# Fitting a nanobody to the helical face of Cse2

The surface this nanobody covered on Cse2, a CRISPR-associated protein from Enterobacterales, was built mostly from two helical stretches and the loops beside them. It mixed charged side chains with small polar ones and patches of hydrocarbon. The binder, a single antibody domain of 121 residues, reached it with all three CDR loops and a little of its framework.

Target sequence: MNGELKIGQAIACAFKEGNQSEQAKARLRLLLACEDTEETCRILRPLLSLIQSRVKQSLDYAALLEDLFWFHENASSKKARWVQQFYHNPDEKNQGEA

Starting nanobody: QVQLQESGGGLVQAGGSLRLSCAASRSNSEIYGTNWYRQPPGMQRELVATIIEDGNTSYADSVKGRFTISRDRARNTVYLQMNSLKPEDTGVYYCNAIALNRRTRVVNEYWGQGTQVTVSS

Here is the predicted structure of the unmutated complex.
Amino acid sequence: MNGELKIGQAIACAFKEGNQSEQAKARLRLLLACEDTEETCRILRPLLSLIQSRVKQSLDYAALLEDLFWFHENASSKKARWVQQFYHNPDEKNQGEA
Amino acid sequence: QVQLQESGGGLVQAGGSLRLSCAASRSNSEIYGTNWYRQPPGMQRELVATIIEDGNTSYADSVKGRFTISRDRARNTVYLQMNSLKPEDTGVYYCNAIALNRRTRVVNEYWGQGTQVTVSS
Repeated sequence: MNGELKIGQAIACAFKEGNQSEQAKARLRLLLACEDTEETCRILRPLLSLIQSRVKQSLDYAALLEDLFWFHENASSKKARWVQQFYHNPDEKNQGEA
Repeated sequence: QVQLQESGGGLVQAGGSLRLSCAASRSNSEIYGTNWYRQPPGMQRELVATIIEDGNTSYADSVKGRFTISRDRARNTVYLQMNSLKPEDTGVYYCNAIALNRRTRVVNEYWGQGTQVTVSS
């Protein structure tokens, strides 16, 4: 089932302190350091498992798959969007308005 | 390594304006995003605004419509224009960048030293 939560938001939501959590920031930085789709998927696998166990909102898997499909062409743009998503944590406020 | 230097803080009356600057040294790093945080007296640091590499911006609800984050690529500087300032905006303002070091290929978070903003009633 596809949801509306973006990957960057989901990483922040998986930790109590949200986007101020050092653990959340470390996970984001590992994802941002990936150079190709294979490495990105390897980093994502345990991260998605963690998100699934901690976050009630459903992830937008379609958006994530699209990011991965086009990762080779515009990885920096995708990573910048993930950073924006991370810093607009929906804990007390609306989940990142597009 | 990215070094960040904030400036532009000071004392201002409520209703006034200030523009903060965050100058980044060296451009060998790929910056994915730059944030402004603030730390009010006796409180935890809070996110104020974000600008990402493609120019898209985001704001905390408490500052929407009053603050604007922007970037001058030629000067390698990110600004925070703060209008209609309130005493609640008082605090130390920090800039923060998430960047890839192209040599080591490590992504790190970098912080400036902070600049004080005091809004008097």

Every structure and binding outcome here was predicted by computer, and none was measured in an assay. In each round, a script made one or two swaps in the template, meaning the best design so far, and the variant was compared with that template. Residues are numbered sequentially along each chain, without an antibody numbering scheme.

## Round 1: Y32F + T50I

The binder's Tyr32, in CDR1, rested against the target's Leu32 and Lys79, while Thr50 in CDR2 only grazed the target's Tyr87 and His88. Predicted binding after Y32F + T50I was far worse than that of the template.

The variant could not be placed on the target with confidence, so there were no new contacts to interpret. Both swaps removed a hydroxyl group, but either could have been responsible. The starting design remained the template.

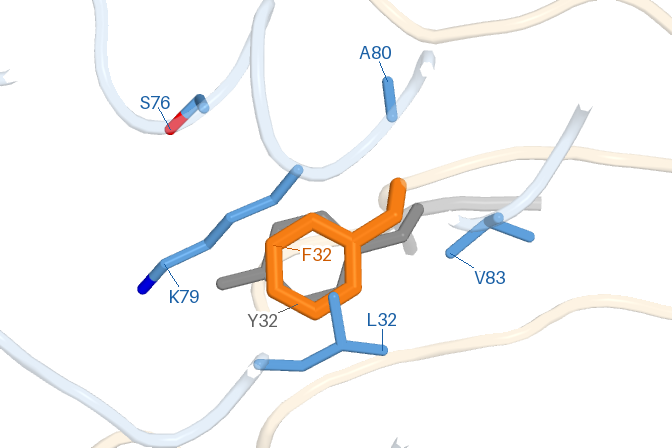
Y32F near the target's Leu32, Ser76, Lys79, Ala80 and Val83, with the old side chain in gray, the new one in orange and target residues in blue. Here and below, any dashes link polar atoms that lie close in one sampled model; the text counts only contacts that most of the models share.

## Round 2: Y32V

This time the binder's Tyr32 was changed alone, trading the ring that lay on the target's Leu32 and Lys79 for a short, branched side chain. Y32V was expected to weaken the complex greatly.

No reliable pose emerged, and the swap was dropped. Valine probably lacked the reach to bridge the two helical stretches as tyrosine did.

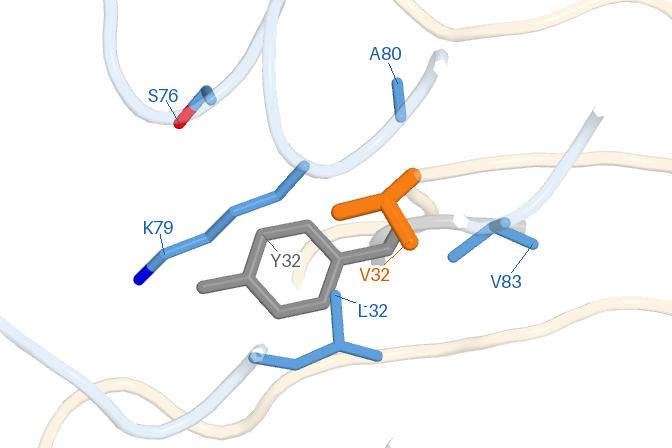
Y32V beside the target's Leu32, Ser76, Lys79, Ala80 and Val83.

## Round 3: T57K

Thr57, in the binder's CDR2, made a backbone hydrogen bond to the target's Gln84. So, the T57K variant versus the template: the variant was predicted to bind more weakly.

Lys57 made no lasting contact with the target, and a new contact between the binder's Tyr32 and the target's Val83 did not make up for it. A side chain can influence how its backbone sits, so replacing the branched threonine may have loosened this part of the loop. Thr57 stayed.

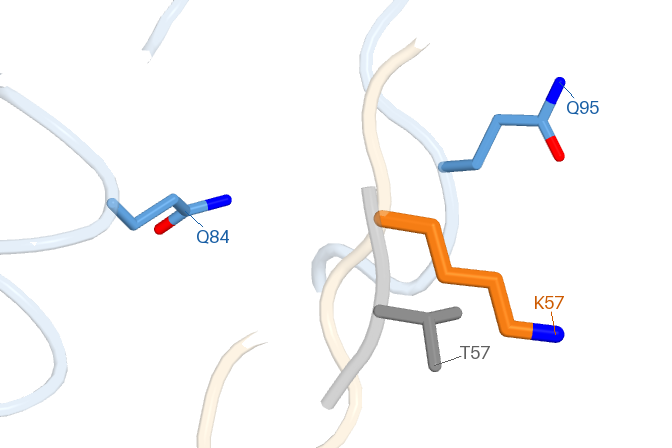
T57K with the target's Gln84 and Gln95.

## Round 4: N56R + N108H

Both binder residues were at the fringe of the interface: Asn56 in CDR2 brushed the target's Gln84, and Asn108 in CDR3 brushed its Arg29. Modelled binding after N56R + N108H fell far below that of the template.

The pose became uncertain and neither swap was kept. An arginine at position 56 might have been repelled by the target's nearby Arg81, though its effect could not be separated from that of the histidine.

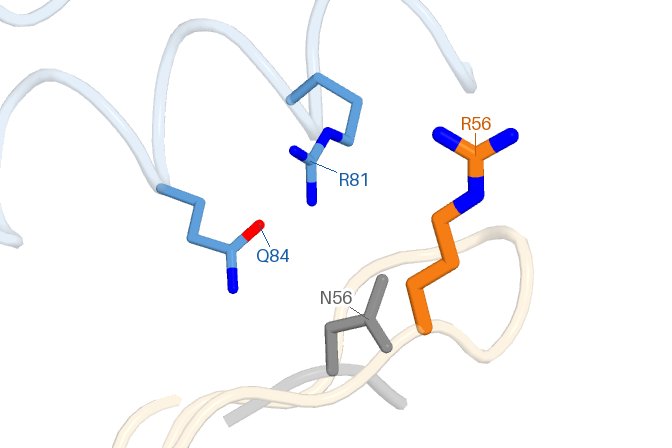
N56R next to the target's Arg81 and Gln84.

## Round 5: V107Y

Val107, in the binder's CDR3, nestled against the target's Arg29, Leu32 and Ala33. V107Y was expected to make the complex much weaker.

With no trustworthy pose, the cause could only be inferred. A compact valine suits a shallow patch made of leucine, alanine and the hydrocarbon stem of an arginine, and a tyrosine ring was probably too bulky there. The template was unchanged.

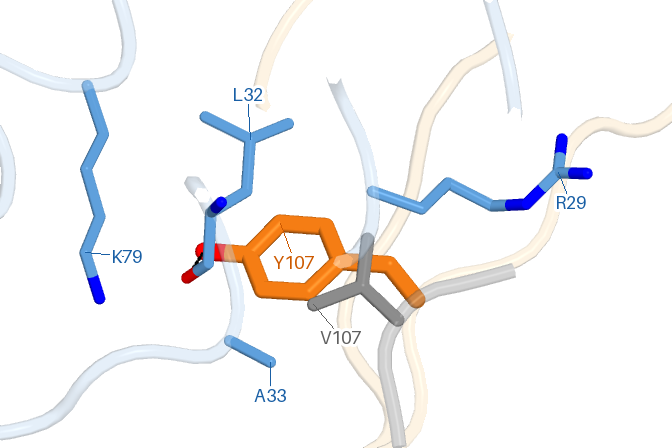
V107Y among the target's Arg29, Leu32, Ala33 and Lys79.

## Round 6: N96S + E109G

In the binder's CDR3, Asn96 lay just within reach of the target's Tyr87. Glu109 leaned on the target's Lys25 and formed a salt bridge with it, while also sitting near the like charge of the target's Glu22. Against the template, the N96S + E109G variant was predicted to bind far more weakly.

It settled into no dependable pose and was discarded. Glycine cannot form a salt bridge and makes a loop more flexible, both plausible costs, but the serine may also have contributed.

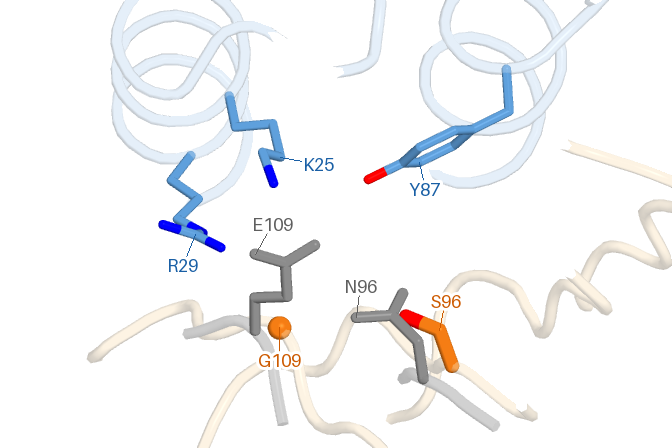
E109G and N96S with the target's Lys25, Arg29 and Tyr87.

## Round 7: E109F

Here the binder's Glu109, caught between the target's attractive Lys25 and repulsive Glu22, was the only residue replaced. Computed binding after E109F was worse than that of the template.

Again the placement was unreliable. Like glycine, phenylalanine removed the negative charge, which suggested that the salt bridge to Lys25 was worth more than any relief from Glu22. The glutamate was retained.

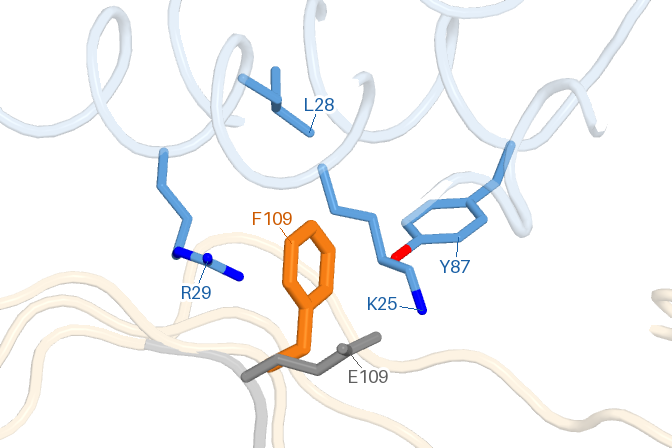
E109F near the target's Lys25, Leu28, Arg29 and Tyr87.

## Round 8: V107M

The binder's Val107, seated on the target's Arg29, Leu32 and Ala33, was swapped for a longer, flexible side chain that was still hydrophobic. V107M was expected to weaken the complex sharply.

No convincing pose was found, so valine stayed. Together with the tyrosine result, this suggested that the patch called for a compact shape and that hydrophobicity alone was not enough.

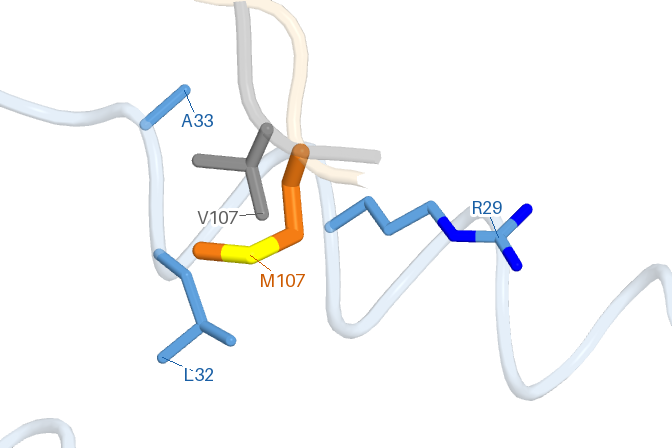
V107M against the target's Arg29, Leu32 and Ala33.

## Round 9: E53L

Glu53, in the binder's CDR2, made only glancing contact with the target's Ala80. Set beside the template, the E53L variant was predicted to bind far more tightly.

Leu53 settled against the target's Ser76, as did the binder's Tyr32, although the framework's Tyr37 lost a hydrogen bond to the target's Gln20. Serine and alanine offer a glutamate no opposite charge, so a neutral side chain of the right shape probably covered this spot at less cost in shedding water. The E53L variant became the template.

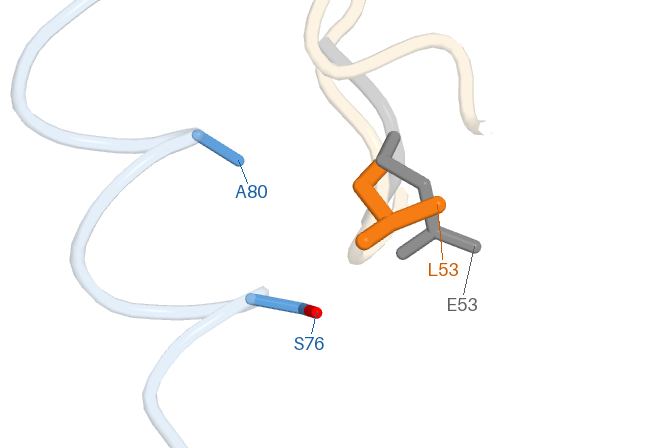
E53L beside the target's Ser76 and Ala80.

## Round 10: Y32H

In the new template, the binder's Tyr32 touched the target's Leu32, Ser76 and Lys79. Predicted binding after Y32H was much poorer than the template's.

The variant had no well-defined pose and was set aside. Histidine is aromatic, but smaller and more polar than tyrosine, and it probably filled the space less well. Phenylalanine, the closest match, had been tried only alongside another swap, so the value of the tyrosine hydroxyl remained open.

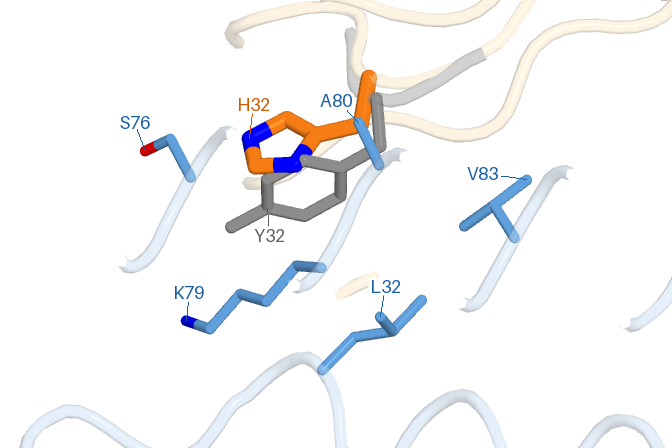
Y32H, with the variant laid onto the earlier design's pose, near the target's Leu32, Ser76, Lys79, Ala80 and Val83.

## Round 11: L53I

The binder's Leu53, which lay against the target's Ser76, was exchanged for its isomer. L53I was expected to weaken the complex by a wide margin.

Ile53 touched the target's Ala80 instead of Ser76. Elsewhere, the binder's Arg105 gained a hydrogen bond to the backbone of the target's Ala33, and its Glu109 no longer sat close to the target's Glu22. Those changes look helpful, so the contacts did not explain a drop this large. Isoleucine branches closer to the backbone, which may have suited the loop poorly. Leucine was kept.

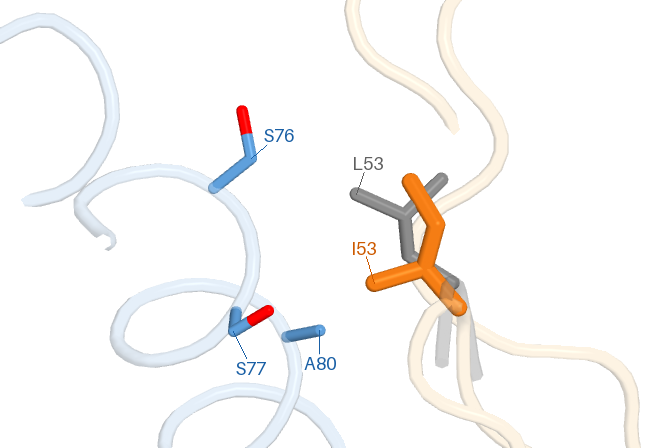
L53I with the target's Ser76, Ser77 and Ala80.

## Round 12: S58G + V107W

Ser58, in the binder's CDR2, hydrogen-bonded to the target's Gln84 and touched its His88, while the binder's Val107 still sat on the target's Arg29, Leu32 and Ala33. So, S58G + V107W versus the template: far weaker binding was predicted.

The variant could not be positioned reliably and was not carried forward. Tryptophan fitted the pattern of oversized replacements at position 107, but glycine also removed the serine hydroxyl, so the loss could not be assigned to one swap.

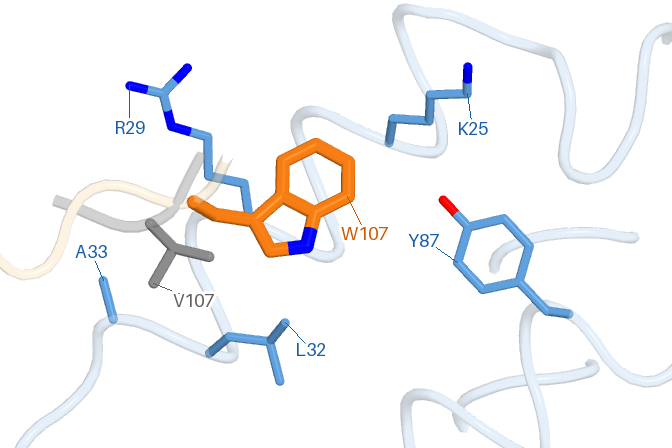
V107W near the target's Lys25, Arg29, Leu32, Ala33 and Tyr87.

## Round 13: N56D + Y59D

In the binder's CDR2, Asn56 skimmed the target's Arg81 and Gln84, and Tyr59 was only marginally in contact with the target's His88. Modelled binding after N56D + Y59D was better than that of the template.

Asp56 formed a salt bridge with Arg81, while Asp59 had no consistent target contact. Aspartate is nearly the same shape as asparagine, so it could add a complementary charge without needing more room. That was a plausible source of the gain, though neither swap was tested alone. Both entered the template.

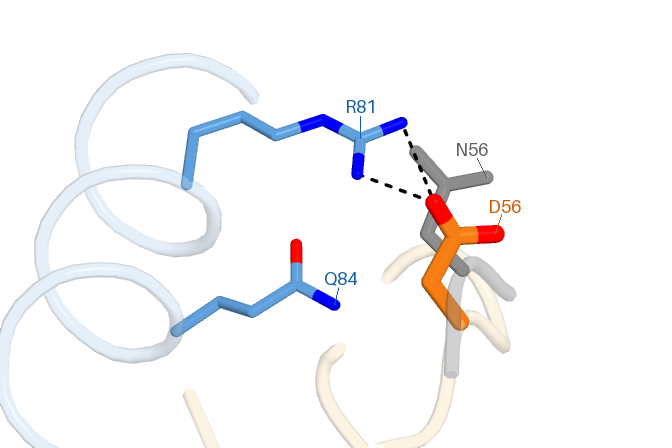
N56D next to the target's Arg81 and Gln84.

## Round 14: Y32H + L53I

Two earlier swaps were combined, replacing the binder's Tyr32, on the target's Leu32, Ser76 and Lys79, and the binder's Leu53, also on Ser76. Y32H + L53I was expected to leave the complex far weaker.

No credible pose resulted. Each swap had been unfavorable alone, and there was no sign that one compensated for the other. The template stood.

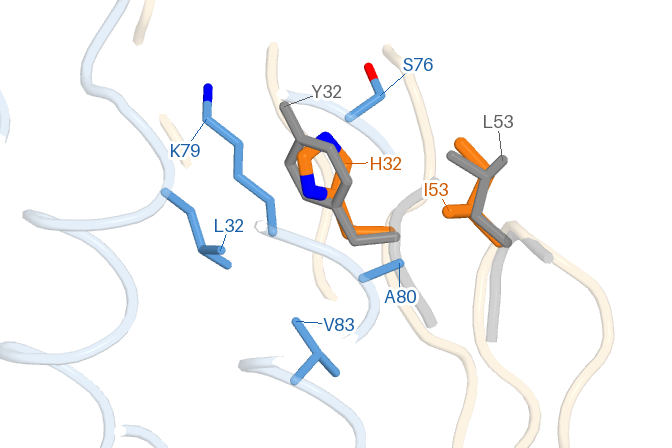
Y32H and L53I with the target's Leu32, Ser76, Lys79, Ala80 and Val83.

## Round 15: I52L

Ile52, in the binder's CDR2, fitted against the target's Ala80, Arg81 and Gln84. Compared with the template, the I52L variant was predicted to bind much more weakly.

Leu52 kept Arg81 and Gln84 but lost Ala80, and the binder shifted. Its Tyr32 left the target's Leu32 and Ser76 and picked up Val83. Its Asn35 left the target's Tyr87, touching His88 and hydrogen-bonding to Gln84 instead. Isoleucine's shape apparently helped seat the whole nanobody, and it stayed.

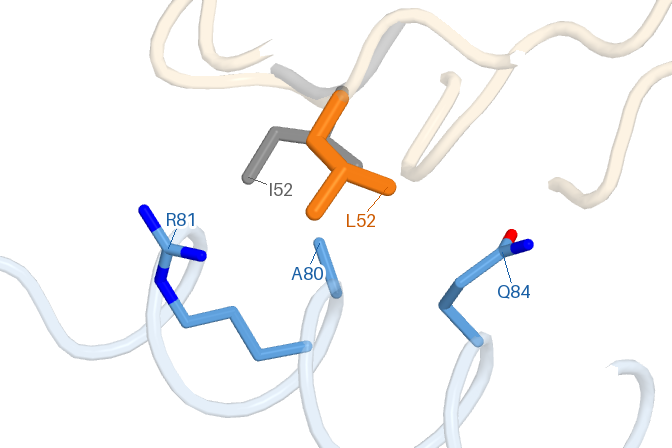
I52L, with the old binder laid onto the new pose, beside the target's Ala80, Arg81 and Gln84.

## Round 16: D54M

Asp54, in the binder's CDR2, made a hydrogen bond to the target's Ser77. Computed binding after D54M was better than that of the template.

Met54 lay across the target's Ser77 and Ala80, and the binder's Tyr32 now reached Ala80 too. A hydrogen bond near the surface competes with water, so covering these small residues with a flexible, nonpolar side chain was probably worth more. The swap was kept.

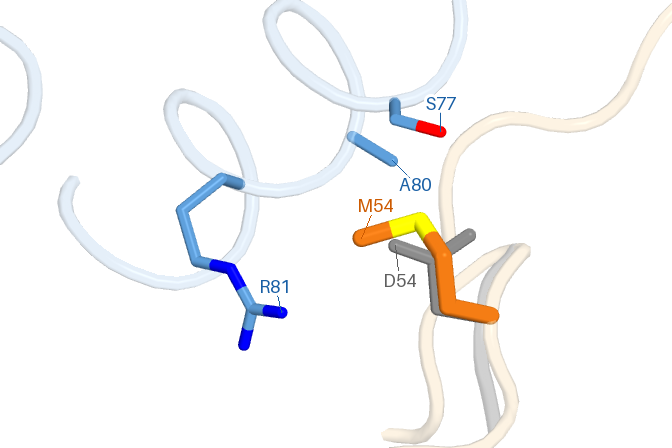
D54M with the target's Ser77, Ala80 and Arg81.

## What Cse2 wants from a binder

The best design overall carried E53L + D54M + N56D + Y59D, all in CDR2. It was predicted to bind far better than the starting nanobody, with a confidently modelled interface.

Final nanobody: QVQLQESGGGLVQAGGSLRLSCAASRSNSEIYGTNWYRQPPGMQRELVATIILMGDTSDADSVKGRFTISRDRARNTVYLQMNSLKPEDTGVYYCNAIALNRRTRVVNEYWGQGTQVTVSS

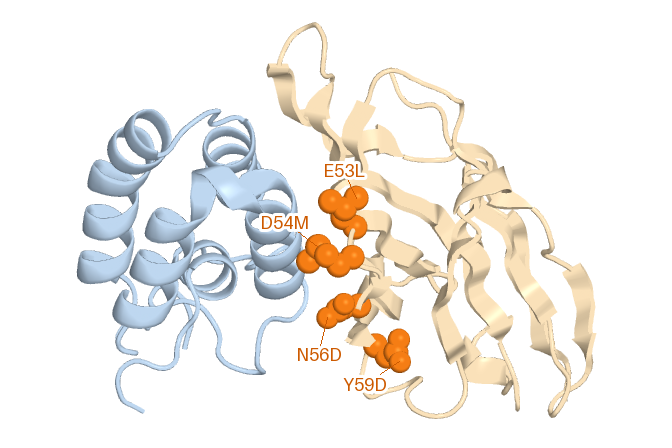
The whole final complex, with the target in pale blue, the binder in pale orange and the side chains that differ from the start as orange spheres.

The predictions favored nonpolar cover over the target's Ser76, Ser77 and Ala80, supplied by the binder's Ile52, Leu53 and Met54. Beside them, they favored a large aromatic, the binder's Tyr32, reaching across to the target's Leu32 and Lys79. The target's patch of Arg29, Leu32 and Ala33 was best served by the compact Val107.

Around this core, the favored design matched charges: binder Asp56 with target Arg81, binder Glu109 with target Lys25, and binder Arg105 with target Glu35. It also kept hydrogen bonds from the binder's Glu30 and Ser58 to the target's Ser76 and Gln84, and set the binder's Asn35, Leu47 and Ile98 against the target's Tyr87. Several of these contacts were never tested individually.

On the binder, the predictions argued against smaller side chains at position 32, larger ones at 107, lysine at 57 and loss of the acid at 109. They also warned against treating leucine and isoleucine as interchangeable, since position 52 favored isoleucine and its neighbor at 53 favored leucine.